User: The target is a lipocalin-like domain-containing protein from a Flavobacteriales bacterium: MRYFTFIFLFTTLPFLLLSQNDSTAFDDCEIKKNGIYYAEFDKETNIYIRFHNGDTAVTTSSTNNIRKASKFVHEEFGEEMLMGKYFTNQNNCSLRIKAKNDFGHVKMDGFISNGKLALTVMNMNQNTSKNFVFKFHPVSYIN

The starting design is a 73-residue minibinder: MSEEEEFLIARLDLALILLLLFAPNAEKAEKIKELVAEYKEIAKTKDLTLEEIEELAEKYMEKIREVIESEDQ

This is the structural model for those sequences.
């Protein structure tokens, strides 16, 4: 069998279908930016991640609940948080985050699945890591 | 307490508890949480100026750094 000139092996075709089919769960590789992701670090503490337009991610831990934390987890307050870049690969729904401040550096690696993030959070200062599943909480005043 | 003070205290609480992500073990993580709770209690109960609240947070950041960087045997 020779070259198949049916060439519309179209990475673009799936994108077109996704943009026209917004009523399904087929956006499970998409990072949501109209809210905040959260996971339980321990009984009193959550880890929060917010993605901004472009490739900016902000993350922190807090004893504040989601409602309060959503007011502070923003690139404008990056000095009080970990801030950096995120990278996705839509072929395998992978997600990587690199975020830092003057104190230290955190990396996160994993996957986007069904509106959740399954991430290994790595403390680069201490070479420790822990696995988390982040859920999404929409916030109406986050554009 | 004013709304501005409440907002500042909450921002600085978030900055301090972030250091929990750098705790090397569970014992130090608990010490960090105790220090953050202590900061919050002082900031809420004392009549501090905005500058004094910021100075208090810096003091507790150094205390937390010492916990994280202390050597264990």
């Amino acid at each position: 069998m020779r070259y198949f000139t049916f060439i519309f092996l179209f990475t673009t075709l799936p994108f077109l279908l996704l943009s026209q089919n917004d009523s399904t769960a087929f956006d499970d590789c998409e990072i949501k930016k109209n809210g905040i992701y959260y996971a339980e670090f321990d009984k009193e503490t959550n880890i929060y991640i917010r993605f901004h337009n472009g490739d900016t991610a902000v993350t922190t831990s807090s004893t504040n609940n989601i409602r309060k934390a959503s007011k502070f987890v923003h690139e404008e307050f990056g000095e009080e948080m970990l801030m950096g870049k995120y990278f996705t690969n839509q072929n395998n729904c992978s997600l990587r985050i690199k975020a830092k401040n003057d104190f230290g550096h955190v990396k996160m690696d994993g996957f986007i699945s069904n509106g959740k993030l399954a991430l290994t959070v790595m403390n680069m200062n201490q070479n420790t890591s822990k696995n988390f599943v982040f859920k999404f909480h929409p916030v109406s005043y986050i554009n | 307490m004013s709304e501005e003070e409440e907002f500042l205290i909450a921002r600085l609480d978030l900055a301090l508890i972030l250091l929990l992500l750098f705790a090397p073990n569970a014992e130090k993580a608990e010490k960090i949480k105790e220090l953050v709770a202590e900061y919050k209690e002082i900031a809420k109960t004392k009549d501090l100026t905005l500058e004094e609240i910021e100075e208090l947070a810096e003091k507790y950041m150094e205390k937390i750094r010492e916990v994280i960087e202390s050597e264990d045997q």

What does the site look like?

Expert: The target's strands supply hydrophobic F41, I47, L82 and V106, along with polar T60 and S61. Its helices contribute K68, F72 and E80, and its loops add F77, M81 and F103, while D42 and E44 form an acidic spot. All structures and effects on binding here are computed predictions, with none measured.

User: The first round puts A15N in the binder's first helix. What happens?

Expert: It is predicted to be tolerated, with no gain, so the starting design stays. Neither version has a reliable placement on the target, so no contacts can be assigned to the alanine or the more polar asparagine.

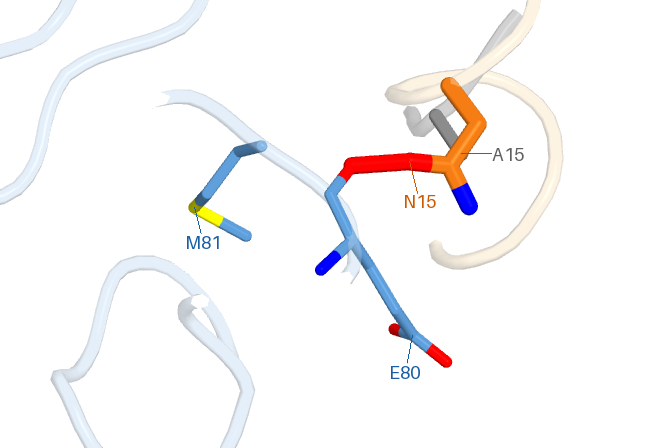
A15N is shown near target E80 and M81, with the old side chain gray, the new one orange and target residues blue. Throughout, dashed lines are the polar contacts of just the one model drawn; a bond that most other predictions lack is treated as absent in the text.

User: What about D13F, in the same helix?

Expert: Predicted affinity falls, and D13 stays. An aromatic ring replaces a negative charge, but the binding geometry is too uncertain to explain the loss.

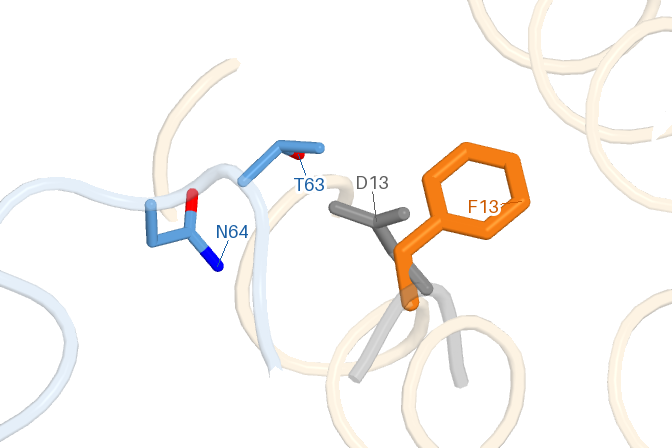
D13F is shown with target T63 and N64.

User: And L18F+R65D, in the first and third helices?

Expert: The pair is predicted to be damaging and is dropped. It enlarges one side chain and reverses the charge of another. With no dependable model of the complex, neither can be singled out.

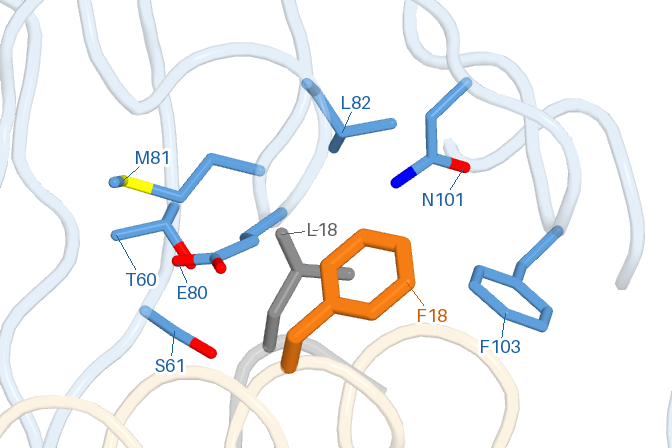
L18F appears among target T60, S61, E80, M81 and L82.

User: How does D13H+L18K fare?

Expert: It is predicted to diminish binding, so the start is retained. The first helix loses an acid and trades a leucine for a long, positive side chain. The binder's position remains unsettled, leaving the cause open.

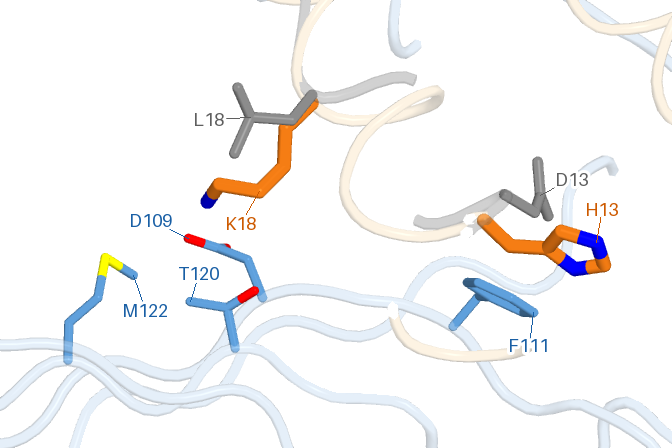
D13H+L18K is shown near target D109, F111, T120 and M122, with the old binder overlaid on the new pose.

User: What does I68L do in the third helix?

Expert: Predicted binding is about the same, and I68 stays. The side chains are similarly sized and hydrophobic, and neither gives a well-defined complex.

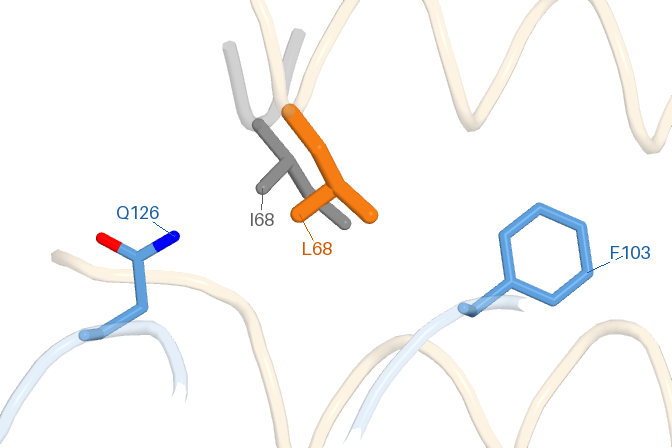
I68L is drawn beside target F103 and Q126.

User: What about A15L+L21S?

Expert: Predicted affinity falls, and both mutations are discarded. The first helix gains hydrophobic bulk at position 15 and loses it at 21, but there are no trustworthy contacts to show which matters.

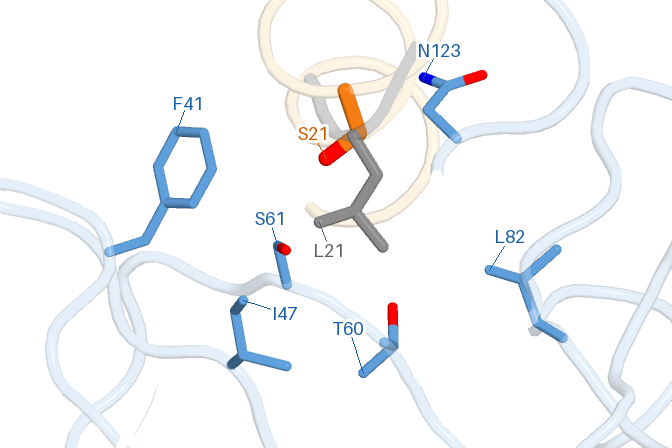
L21S is shown with target F41, I47, T60, S61 and L82.

User: And L18S alone?

Expert: It is predicted to boost binding greatly, giving the best design so far. The binder now has a confident placement, with its S18 just brushing target T60, S61, E80, M81, L82 and N101. The likely explanation is that leucine is too large for the helix to settle here. That fits the earlier losses with bulky phenylalanine and lysine, although each comes with a second mutation.

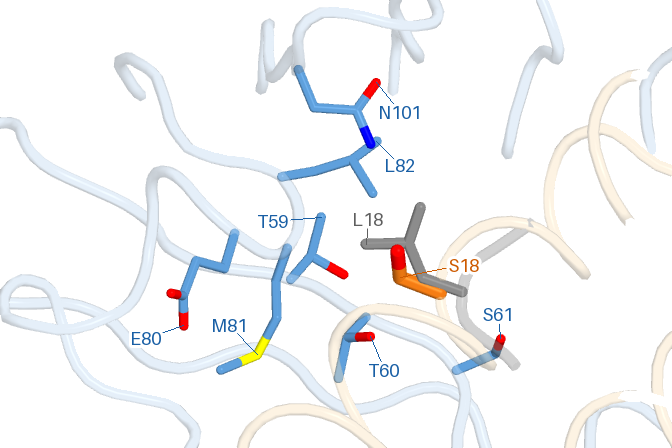
L18S is surrounded by target T60, S61, E80, M81, L82 and N101.

User: With S18 carried forward, what does R11W do?

Expert: It is predicted to be severely damaging. In the first helix, binder R11 lies against target F72 and F77 and forms a salt bridge with E80. Tryptophan touches the same residues and hydrogen bonds to the F77 backbone, but cannot pair charges with E80. That probably accounts for the loss, and R11 stays.

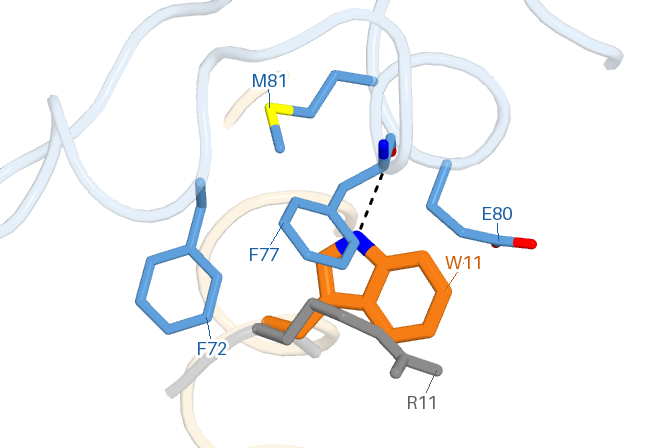
R11W is shown against target F72, F77, E80 and M81.

User: How about R11Y+L21F?

Expert: Predicted affinity falls steeply, so neither is kept. Tyrosine also preserves packing while giving up the salt bridge to target E80. Binder L21 nestles against target F41, I47, T60, S61 and L82; phenylalanine leaves F41 and reaches V106, M108 and V121. Elsewhere, binder D13 gains a hydrogen bond to target N64, and binder L20 leaves target T45. The missing charge may be enough to explain the result, so the effect of L21F itself is unknown.

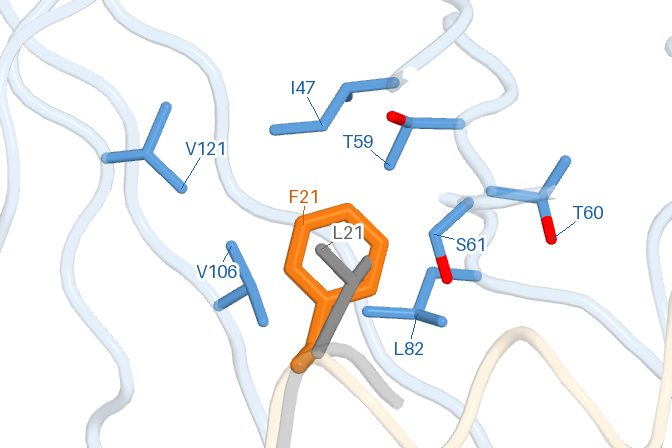
L21F appears with target I47, T60, S61, L82, V106 and V121.

User: What happens with F22I?

Expert: It is predicted to diminish binding sharply and is rejected. Near the end of the first helix, binder F22 rests against target L82, F103, G104, H105, V106 and N125. Isoleucine retains only F103, and binder I68 loses its own contact with that residue. A shorter, branched side chain apparently cannot cover the surface that the ring does, despite new contacts from its neighbors.

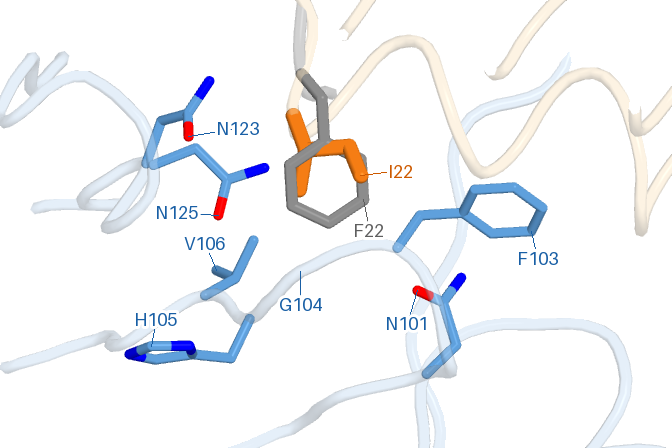
F22I is shown beside target F103, G104, H105, V106 and N125.

User: And F7I, earlier in that helix?

Expert: This mutation is predicted to be advantageous and joins the best design so far. Binder F7 touches target F72 and F77, whereas I7 has no persistent contact. The backbone of binder S18 gains a hydrogen bond to target S61, and binder I68 meets target Q126, though other packing on target F72 and F41 is lost. Removing the ring may let the helix seat better, but the local contacts alone do not explain the gain.

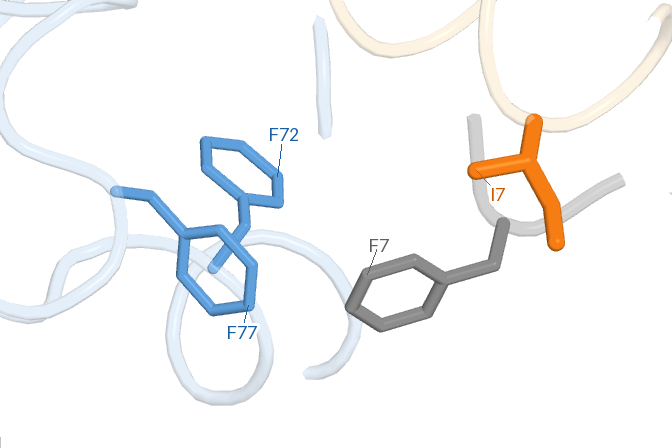
F7I is drawn with target F72 and F77.

User: Building on that, what does L14I+I17G do?

Expert: Predicted affinity rises, and both mutations are carried forward. Where binder L14 touches only target F72, I14 also reaches N64, A69 and M81, with a backbone hydrogen bond to T60. Binder G17 gives up the isoleucine's packing against target S62 and T63 but keeps the backbone hydrogen bond to S61. Binder I7, A10 and R11 now all meet target F72. Less bulk at 17 may let the helix lie closer, although this round cannot divide the credit.

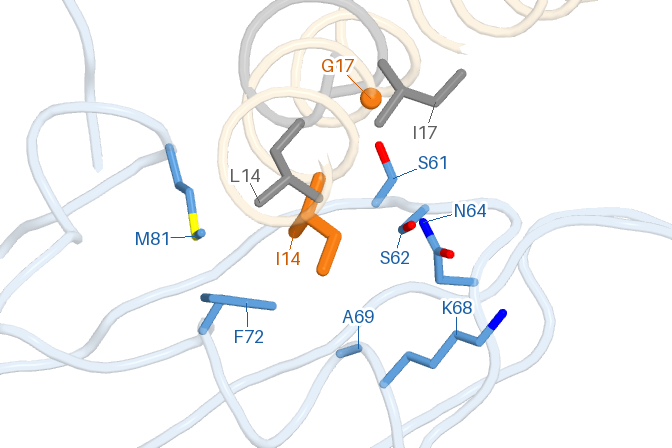
L14I+I17G is shown with target S61, S62, N64, A69, F72 and M81.

User: What about F22M?

Expert: It is predicted to be very damaging, so F22 stays. Methionine keeps most of the ring's partners but loses target N125, while binder S18 loses its packing on target T60 and its backbone hydrogen bond with S61. Together with F22I, this suggests that the position needs a broad, rigid ring as well as hydrophobicity.

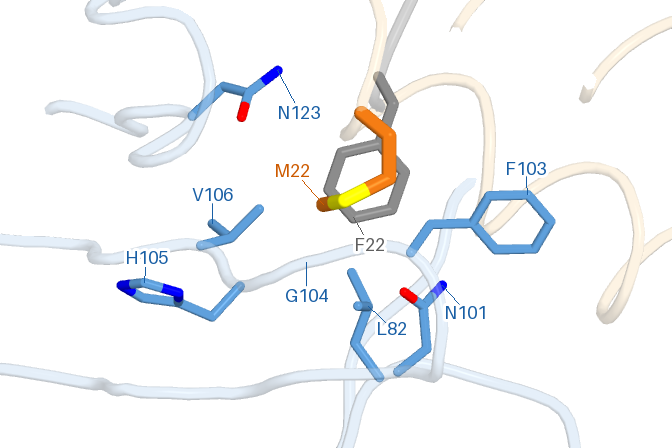
F22M appears among target L82, F103, G104, H105 and V106.

User: How does L20M fare?

Expert: It is predicted to be tolerated, but is not adopted. Binder L20 only grazes target F41, T45 and S61. Methionine packs more fully against F41 and T45, while binder I14 loses target A69, so the changes may offset each other.

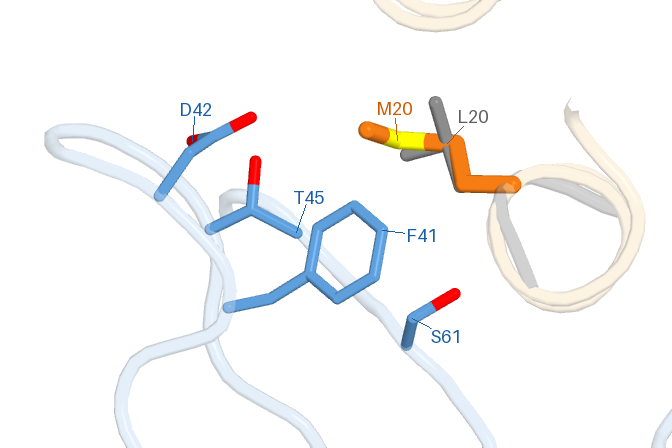
L20M is shown near target F41, D42, T45 and S61.

User: And I14F+D47G?

Expert: Predicted affinity hardly moves, leaving the best design so far unchanged. Binder F14 keeps the isoleucine's partners and adds target S62, K68 and V73, but the backbone hydrogen bond between binder S18 and target S61 disappears. Binder position 47, in a loop, makes no lasting contact either way. There seems to be room for a ring at 14, though the pair brings no net benefit.

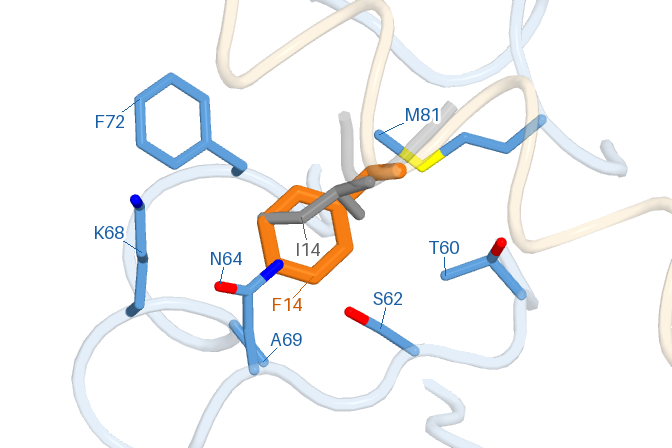
I14F is drawn with target S62, N64, K68, A69, F72 and M81.

User: What does D13E do?

Expert: The predicted effect is neutral, and D13 stays. The binder's aspartate scarcely reaches target N64, whereas the longer glutamate hydrogen bonds to it and forms a salt bridge with target K68. Binder S18 again loses its backbone bond with target S61. That loss, or the cost of drawing charged groups out of water, may cancel the gain.

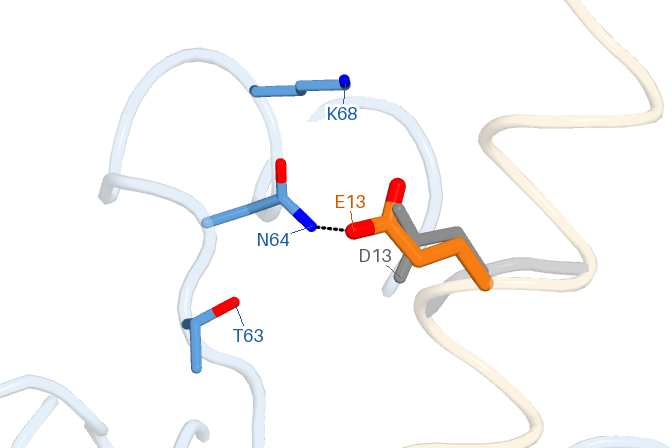
D13E is shown beside target T63, N64 and K68.

User: What about K33H, in the second helix?

Expert: It is predicted to diminish binding greatly and is dropped. Binder K33 forms salt bridges with target D42 and E44 and leans on T63. Histidine instead touches and hydrogen bonds to target T45. Being shorter and mostly uncharged at neutral pH, it probably cannot complement the acidic spot.

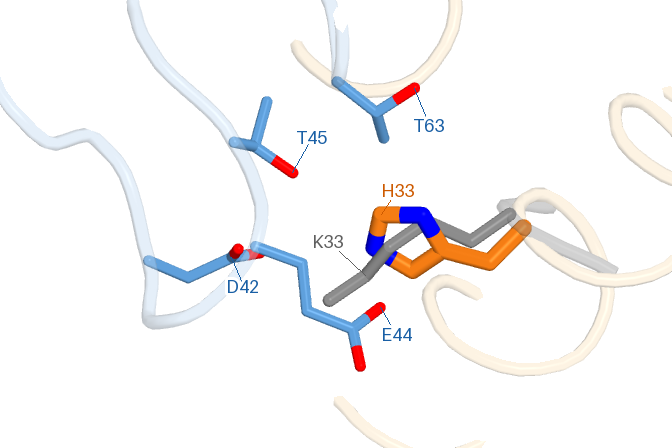
K33H appears with target D42, E44, T45 and T63.

User: And P24T, in the loop after the first helix?

Expert: It is predicted to be tolerated without improvement, so P24 remains. Both side chains touch target Q126, suggesting that this contact does not require proline. Binder L21 loses its packing on target L82 and its backbone hydrogen bond to N123, at little apparent cost.

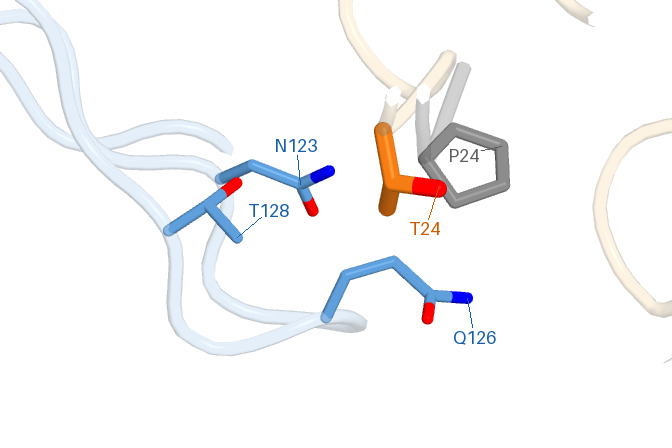
P24T is shown near target N123, Q126 and T128.

User: Which design is best overall?

Expert: The one carrying F7I+L14I+I17G+L18S, which has a confidently modelled interface and is predicted to bind far better than the start: MSEEEEILIARLDIALGSLLLFAPNAEKAEKIKELVAEYKEIAKTKDLTLEEIEELAEKYMEKIREVIESEDQ

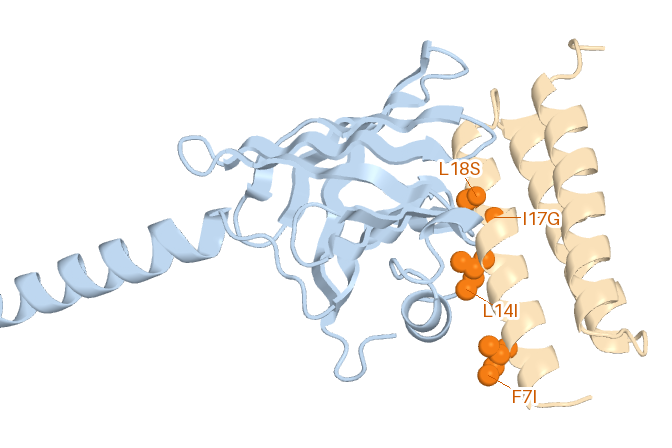
The whole complex shows the target in pale blue and the binder in pale orange, with side chains that differ from the start as orange spheres.

User: What does this target want from a binder?

Expert: The predictions favor a first helix that fits closely against target T60 and S61. That means a small residue at binder position 18, where serine makes a large difference, and possibly at 17, where glycine helps in combination with I14. Hydrophobic binder residues lie on either side: isoleucine or phenylalanine at 14 against target F72 and M81, leucine at 21 against target I47 and L82, and phenylalanine at 22 against target F103 through V106. At binder position 7, isoleucine is favored over phenylalanine.

They also favor long, positive side chains facing the target's acids, with binder R11 paired to target E80 and binder K33 to target D42 and E44. The changes to avoid are bulk at 18, an aliphatic replacement for the ring at 22, and loss of either positive charge. Extra contacts from binder positions 13, 14 and 20 do not necessarily raise predicted affinity.